Interviewer: The target is an anti-sigma factor antagonist from a Poribacteria bacterium. Its sequence is: MLSGNLVSEKGRAKLMQINIQTKHFTLLEIQGKVIGQDALILKTMLEEHIQGLETQDGTPTLIFDMADVQSMDSAGLGVLITASTQIRQNGGRTLLVNVNRGIKRMMIRTNLTSLFDFPKNLAEAITSSF

The starting design is an 86-residue minibinder: GYEIEIKVVTYQLGPGLRLRIERLEARRVSYPPPPKRRGALAEARKLSREELKARLLAAFAETYKKPGNPSPEEVEEIRVLMLALL

Backbone model:
């Protein structure tokens, strides 16, 4: 009997408001080559991680720090697309920082930039999450 | 106010691909715990927004240098800087 009329409904509404006020971000530092089978492994792992975020309170923000990404192929871009799509389905945002020029041009050429925000640096990415 | 938690995990996904995940959760609460050092938040709020951002980046950069979760002192510094920005 956790749902008494007034307390249960108003209490549940209060708890949801407090939980809605929770903000969190996940910083993903990727180092190396996001290509081929390794990219597919990363994609699967991130899908599971983001699915775990769907059961938590708050609006998820996902920040990719790409300063040490050496290369990406189409599978690597697919990782970013899948993560952004999944995060956006939960009302969240996906931010990319330190994207090298080659990867950025590839994203522009394939019309993928609208799926992400590109803060100037990591500090801006973190503070824009609040 | 906010209550802040930081967790870090690192994965080796293949010989040439490594992923580090750092999760920060800021939960807005009615009665946030006070800062460990009295006056720390007031001092931070005197800084410009640009200086606060620079210090926050530096604090997170220090957490990247080490495996595992940040120390309680690192968490408190990040917490105070975040509170001053919010």
């Amino acid at each position: 009997m956790l749902s008494g009329n007034l307390v249960s409904e108003k209490g549940r509404a209060k708890l949801m408001q407090i939980n809605i006020q929770t903000k969190h971000f996940t910083l993903l530092e990727i180092q190396g080559k996001v290509i081929g089978q390794d990219a597919l492994i990363l994609k699967t792992m991130l899908e599971e991680h983001i699915q775990g975020l769907e059961t938590q309170d708050g609006t998820p923000t996902l920040i990719f720090d790409m300063a040490d990404v050496q290369s990406m192929d189409s599978a690597g871009l697919g990782v970013l697309i899948t993560a952004s799509t999944q995060i956006r389905q939960n009302g969240g945002r996906t931010l990319l920082v330190n994207v090298n020029r080659g990867i950025k041009r590839m994203m522009i050429r394939t019309n993928l930039t609208s799926l992400f925000d590109f803060p100037k640096n990591l500090a801006e990415a973190i503070t824009s999450s609040f | 106010g906010y209550e802040i938690e930081i967790k870090v995990v690192t994965y080796q996904l293949g010989p040439g691909l490594r992923l580090r995940i750092e999760r920060l959760e800021a939960r807005r609460v009615s009665y946030p715990p006070p800062p460990k050092r009295r006056g720390a938040l007031a001092e931070a709020r005197k800084l410009s927004r640009e200086e606060l951002k620079a210090r926050l980046l530096a604090a997170f950069a220090e957490t990247y240098k080490k495996p595992g979760n940040p120390s309680p002192e690192e968490v408190e510094e990040i917490r105070v800087l975040m509170l001053a920005l919010l």

Where does it sit?

Designer: Its second strand pairs with an exposed target strand, and the surrounding side chains reach the target's helices. All structures and effects here are computed, so each verdict comes from a prediction rather than an assay.

Interviewer: Each mutant is compared with the parent sequence, the best design so far. What does Y2F, in the binder's first strand, do?

Designer: It is predicted to bind worse. Tyr2 only grazes target Gln21, and the mutant cannot be placed reliably, so the cost of removing the hydroxyl is unexplained.

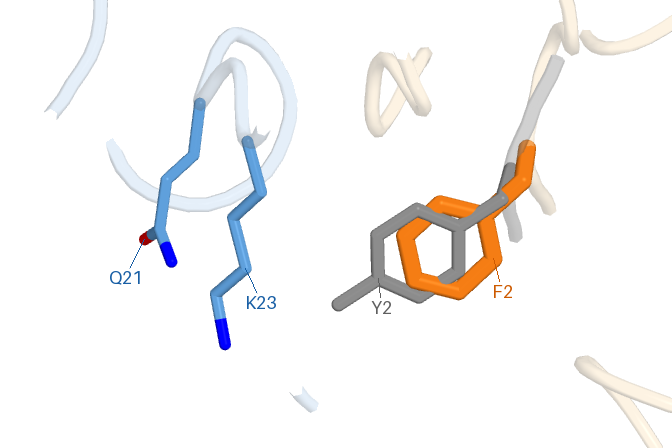
Y2F near target Gln21 and Lys23, with the old side chain gray, the new one orange and target residues blue. In every panel, a dashed line is a polar contact in that particular model; the description keeps to bonds found in a majority of the models.

Interviewer: And R27H, in the second strand?

Designer: Predicted binding is about the same, so the parent sequence stays. Arg27 hardly reaches target Thr22 and may have little to lose, though the mutant's placement is uncertain.

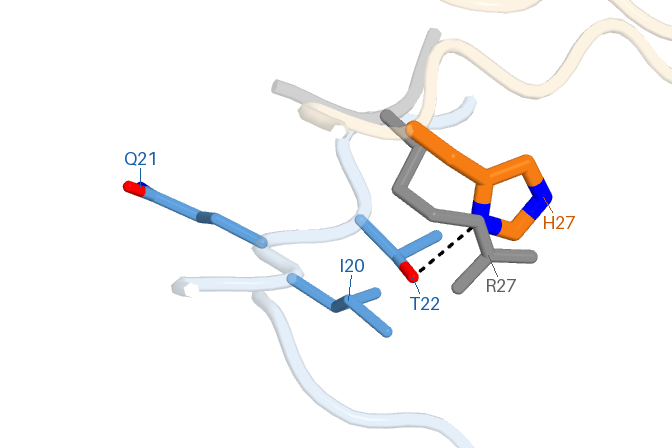
R27H with target Ile20, Gln21 and Thr22.

Interviewer: What about L24P, on the same strand?

Designer: The predicted effect is negative. Leu24 rests against target Phe25, and their backbones share a hydrogen bond. There is no trustworthy pose for the mutant, but proline lacks an amide hydrogen and probably disrupts the strand pairing.

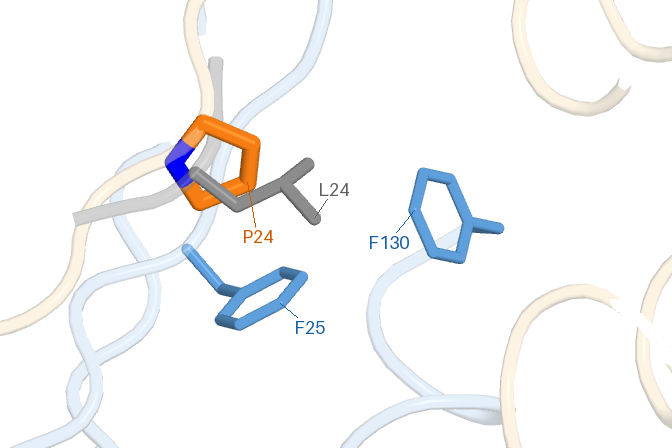
L24P with target Phe25 and Phe130.

Interviewer: How does R20D fare?

Designer: It is a poorer predicted binder. Arg20 pairs through its backbone with target Glu29. Aspartate may repel that acid, and it suits strands poorly, although the mutant's position is too uncertain to confirm either reason.

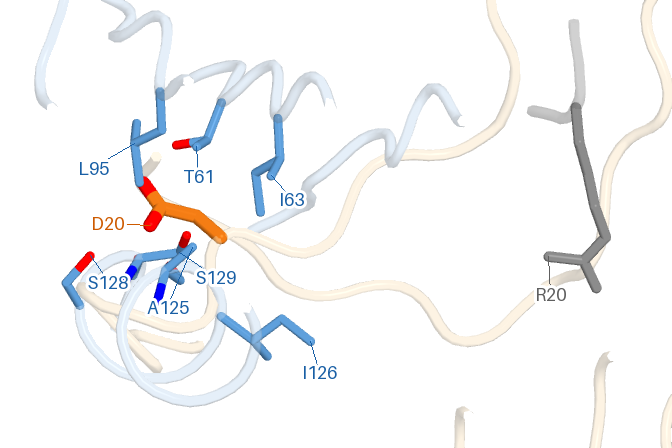
R20D laid onto the parent's pose, with target residues including Thr61, Ile63 and Ile126.

Interviewer: And its neighbor, with L19E?

Designer: That mutant is predicted to bind more weakly. Leu19 nestles among target Leu28, Leu42 and Met45. No reliable pose emerges for glutamate, but burying a charge in that oily patch is likely to be costly.

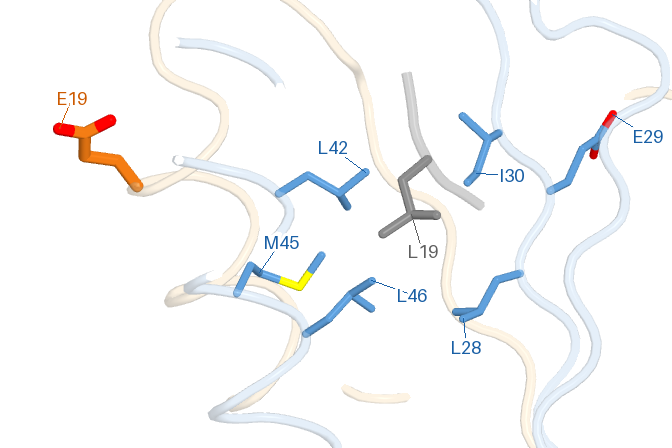
L19E laid onto the parent's pose, with target residues including Leu28, Leu42 and Met45.

Interviewer: What happens with L24V?

Designer: It is predicted to bind better and becomes the parent sequence. Valine keeps both the backbone hydrogen bond and the packing with target Phe25, so the contacts don't explain the gain. Beta-branched residues favor strands, so valine may steady the pairing that proline would disturb.

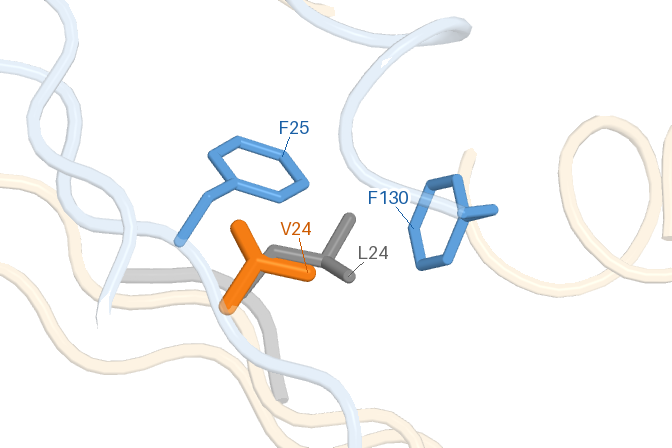
L24V with target Phe25 and Phe130.

Interviewer: In the binder's second helix, what does Y64R do?

Designer: This is a far better predicted binder, and the swap is carried forward. Tyr64 lies against target Leu27, Glu29 and Leu122. Arginine still touches Glu29 and forms salt bridges with it and Asp65. A positive charge seems to suit this acidic patch, even though binder Arg18 loses a hydrogen bond to target Gln31.

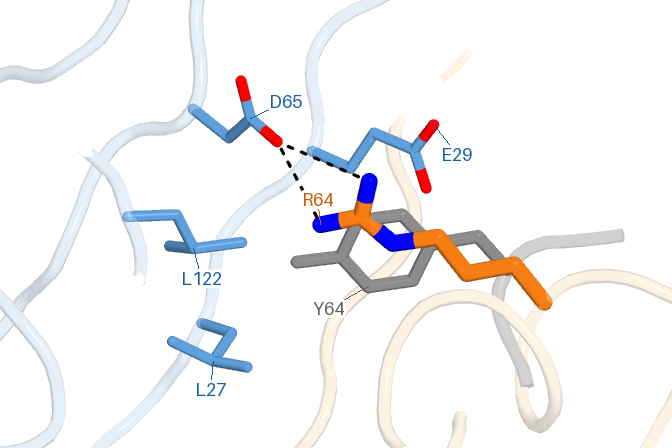
Y64R with target Leu27, Glu29, Asp65 and Leu122.

Interviewer: And G14R, in the first strand?

Designer: The predicted effect is negative. Gly14 just brushes target Asp38, whereas arginine forms a salt bridge with it and touches Ile41. However, binder Leu17 loses contact with target Leu42, and binder Leu56 with target Ile126. The lost hydrophobic packing may outweigh the new charge pair.

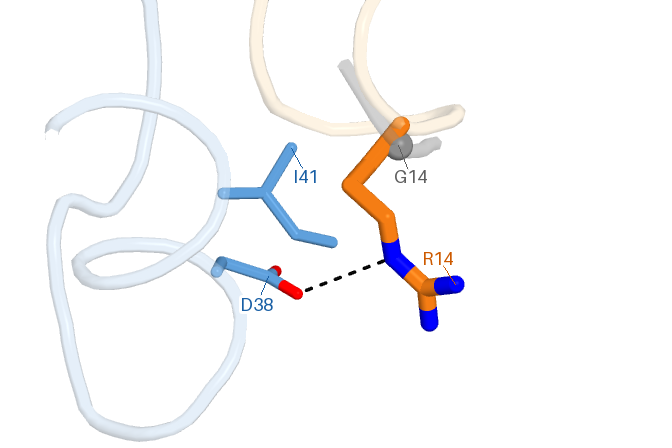
G14R with target Asp38 and Ile41.

Interviewer: What about L57N, in the second helix?

Designer: It is predicted to bind much more tightly, and the swap joins the parent sequence. Leu57 contacts target Leu122 and Ala123. Asparagine hydrogen-bonds to target Asn121 and the backbone of Ala123, suggesting that a small amide suits the polar groups where this target helix begins. Elsewhere, binder Arg18 regains its bond to target Gln31, while binder Arg64 loses its bridge to target Glu29.

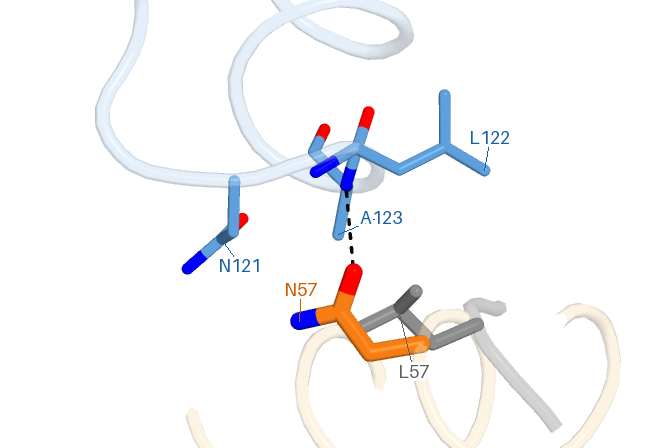
L57N with target Asn121, Leu122 and Ala123.

Interviewer: One helical turn along, how does F60Y do?

Designer: The predicted effect is neutral, so phenylalanine stays. Either ring sits against target Leu27, Leu122 and Ile126, and the added hydroxyl makes no hydrogen bond to the target.

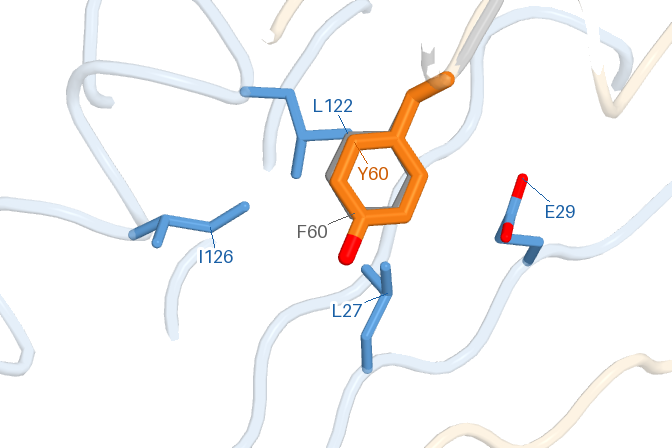
F60Y with target Leu27, Glu29, Leu122 and Ile126.

Interviewer: And R64F?

Designer: It is predicted to bind worse. In the current parent sequence, Arg64 forms salt bridges with target Asp65 and Asp68. Phenylalanine touches target Glu29, Ile30, Gln31 and Asp68 but cannot pair with a charge, and binder Arg20 also loses its bridge to Glu29. Both aromatic residues trail arginine here, which points to charge as the useful feature.

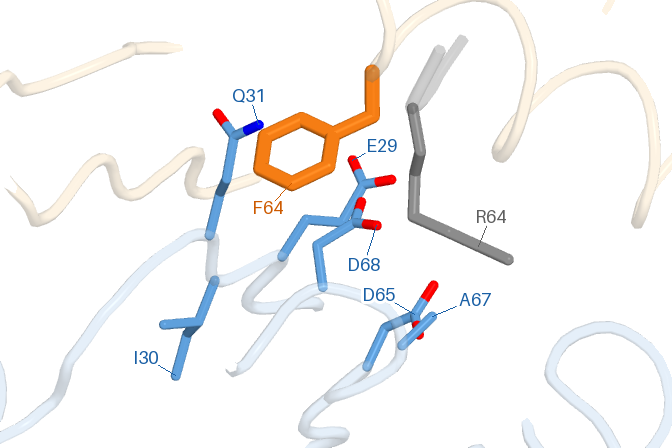
R64F with target residues including Glu29, Gln31, Asp65 and Asp68.

Interviewer: Back in the first strand, what does L13V do?

Designer: Predicted binding is essentially unchanged, and the swap is not kept. Valine reaches target Ile41, Leu42 and Met45 just as leucine does, so the shorter hydrophobic side chain appears sufficient.

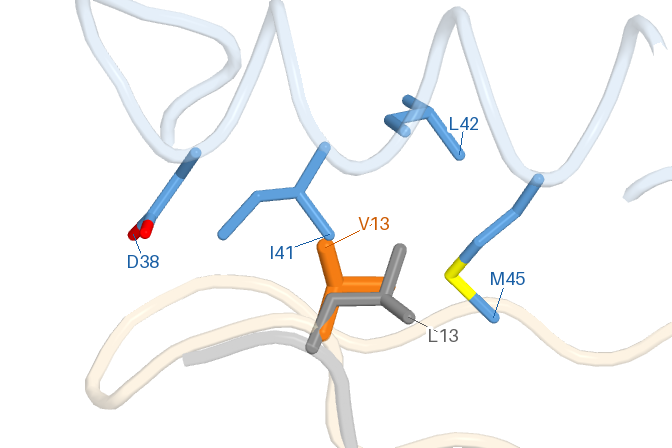
L13V with target Asp38, Ile41, Leu42 and Met45.

Interviewer: What about E22L, in the pairing strand?

Designer: It is predicted to bind about as well, so Glu22 stays. Both residues pair with the backbone of target Leu27 and lean on that residue. Leucine replaces a close approach of like charges with packing against target Glu29, and the contacts don't explain why that brings no gain.

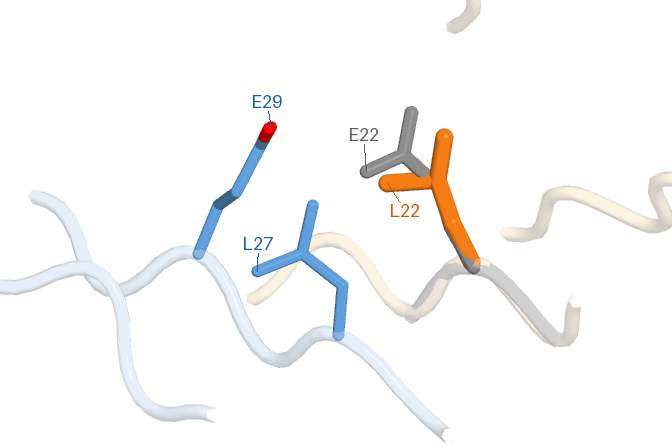
E22L with target Leu27 and Glu29.

Interviewer: And A26L, further along?

Designer: That mutant is a poorer predicted binder. The backbone bond to target Lys23 persists, but the larger side chain adds no packing of its own. Binder Glu22 and Phe60 both lose contact with target Leu27, so the bulk may shift the interface.

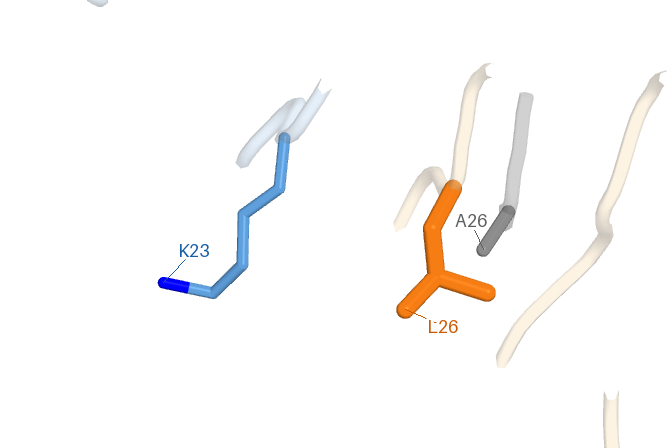
A26L with target Lys23.

Interviewer: How does G16N fare, in the loop between the strands?

Designer: It is predicted to bind more weakly. Both residues make the backbone hydrogen bond to target Lys33, so the local contacts give no reason. The turn may prefer glycine's freedom of backbone angles.

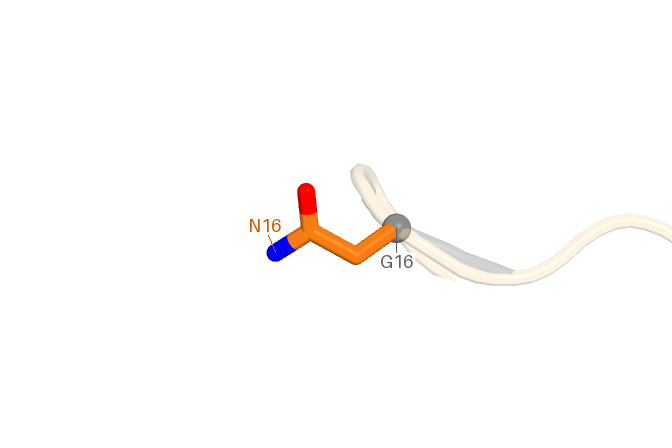
G16N, with no target residue close enough to be drawn.

Interviewer: What does F60W do?

Designer: The predicted effect is strongly negative. Tryptophan keeps the contacts with target Leu27, Leu122 and Ile126 and adds Phe25. But binder Asn57 loses its hydrogen bond to target Asn121, and binder Leu56 comes away from Ile126. Since tyrosine is tolerated, the double ring is probably too bulky for its neighbors to stay seated.

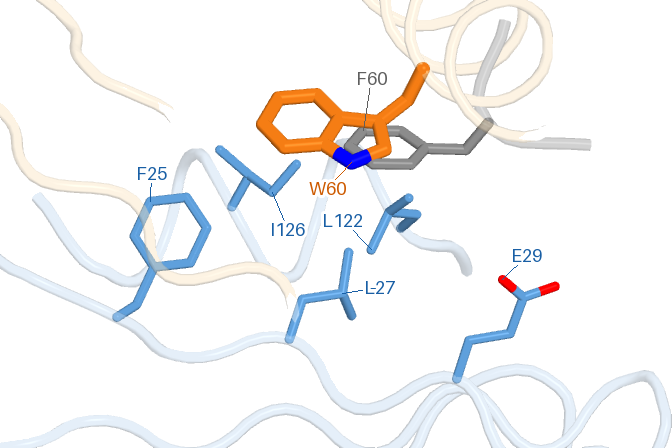
F60W with target Phe25, Leu27, Glu29, Leu122 and Ile126.

Interviewer: Which design ranks highest overall?

Designer: The L24V/L57N/Y64R mutant, a far better predicted binder than the start, with a confidently modelled interface: GYEIEIKVVTYQLGPGLRLRIERVEARRVSYPPPPKRRGALAEARKLSREELKARLNAAFAETRKKPGNPSPEEVEEIRVLMLALL

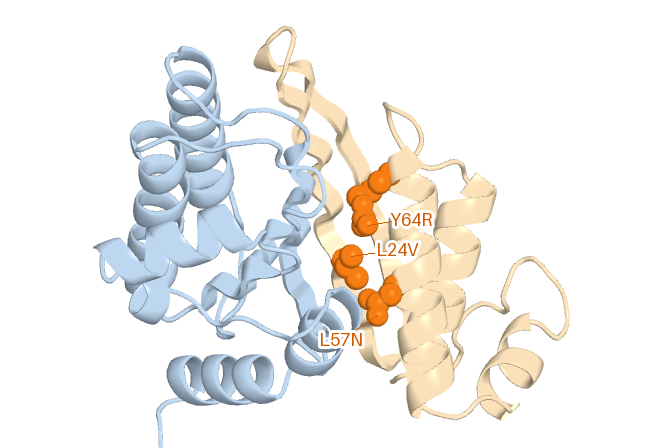
The final complex, with the target pale blue, the binder pale orange and the side chains changed by L24V/L57N/Y64R as orange spheres.

Interviewer: So what does this target want from a binder?

Designer: The predictions favor backbone pairing from binder Gly16 to Arg28, running along target Lys33 back to Gln21. That stretch does well with glycine at 16, arginine at 20 beside target Glu29, a strand-friendly valine at 24 and a small residue at 26. Hydrophobic side chains at binder positions 13 and 19 cover target Leu42 and Met45.

On the binder's second helix, they favor an amide at 57 for target Asn121 and the Ala123 backbone, a single aromatic ring at 60 for target Leu27, Leu122 and Ile126, and a positive charge at 64 for target Asp65 and Asp68.

They disfavor proline in the pairing strand, acids at binder positions 19 and 20, and bulky replacements at 14, 26 and 60. An added contact appears to be worth little if it unseats the packing or hydrogen bonds around it.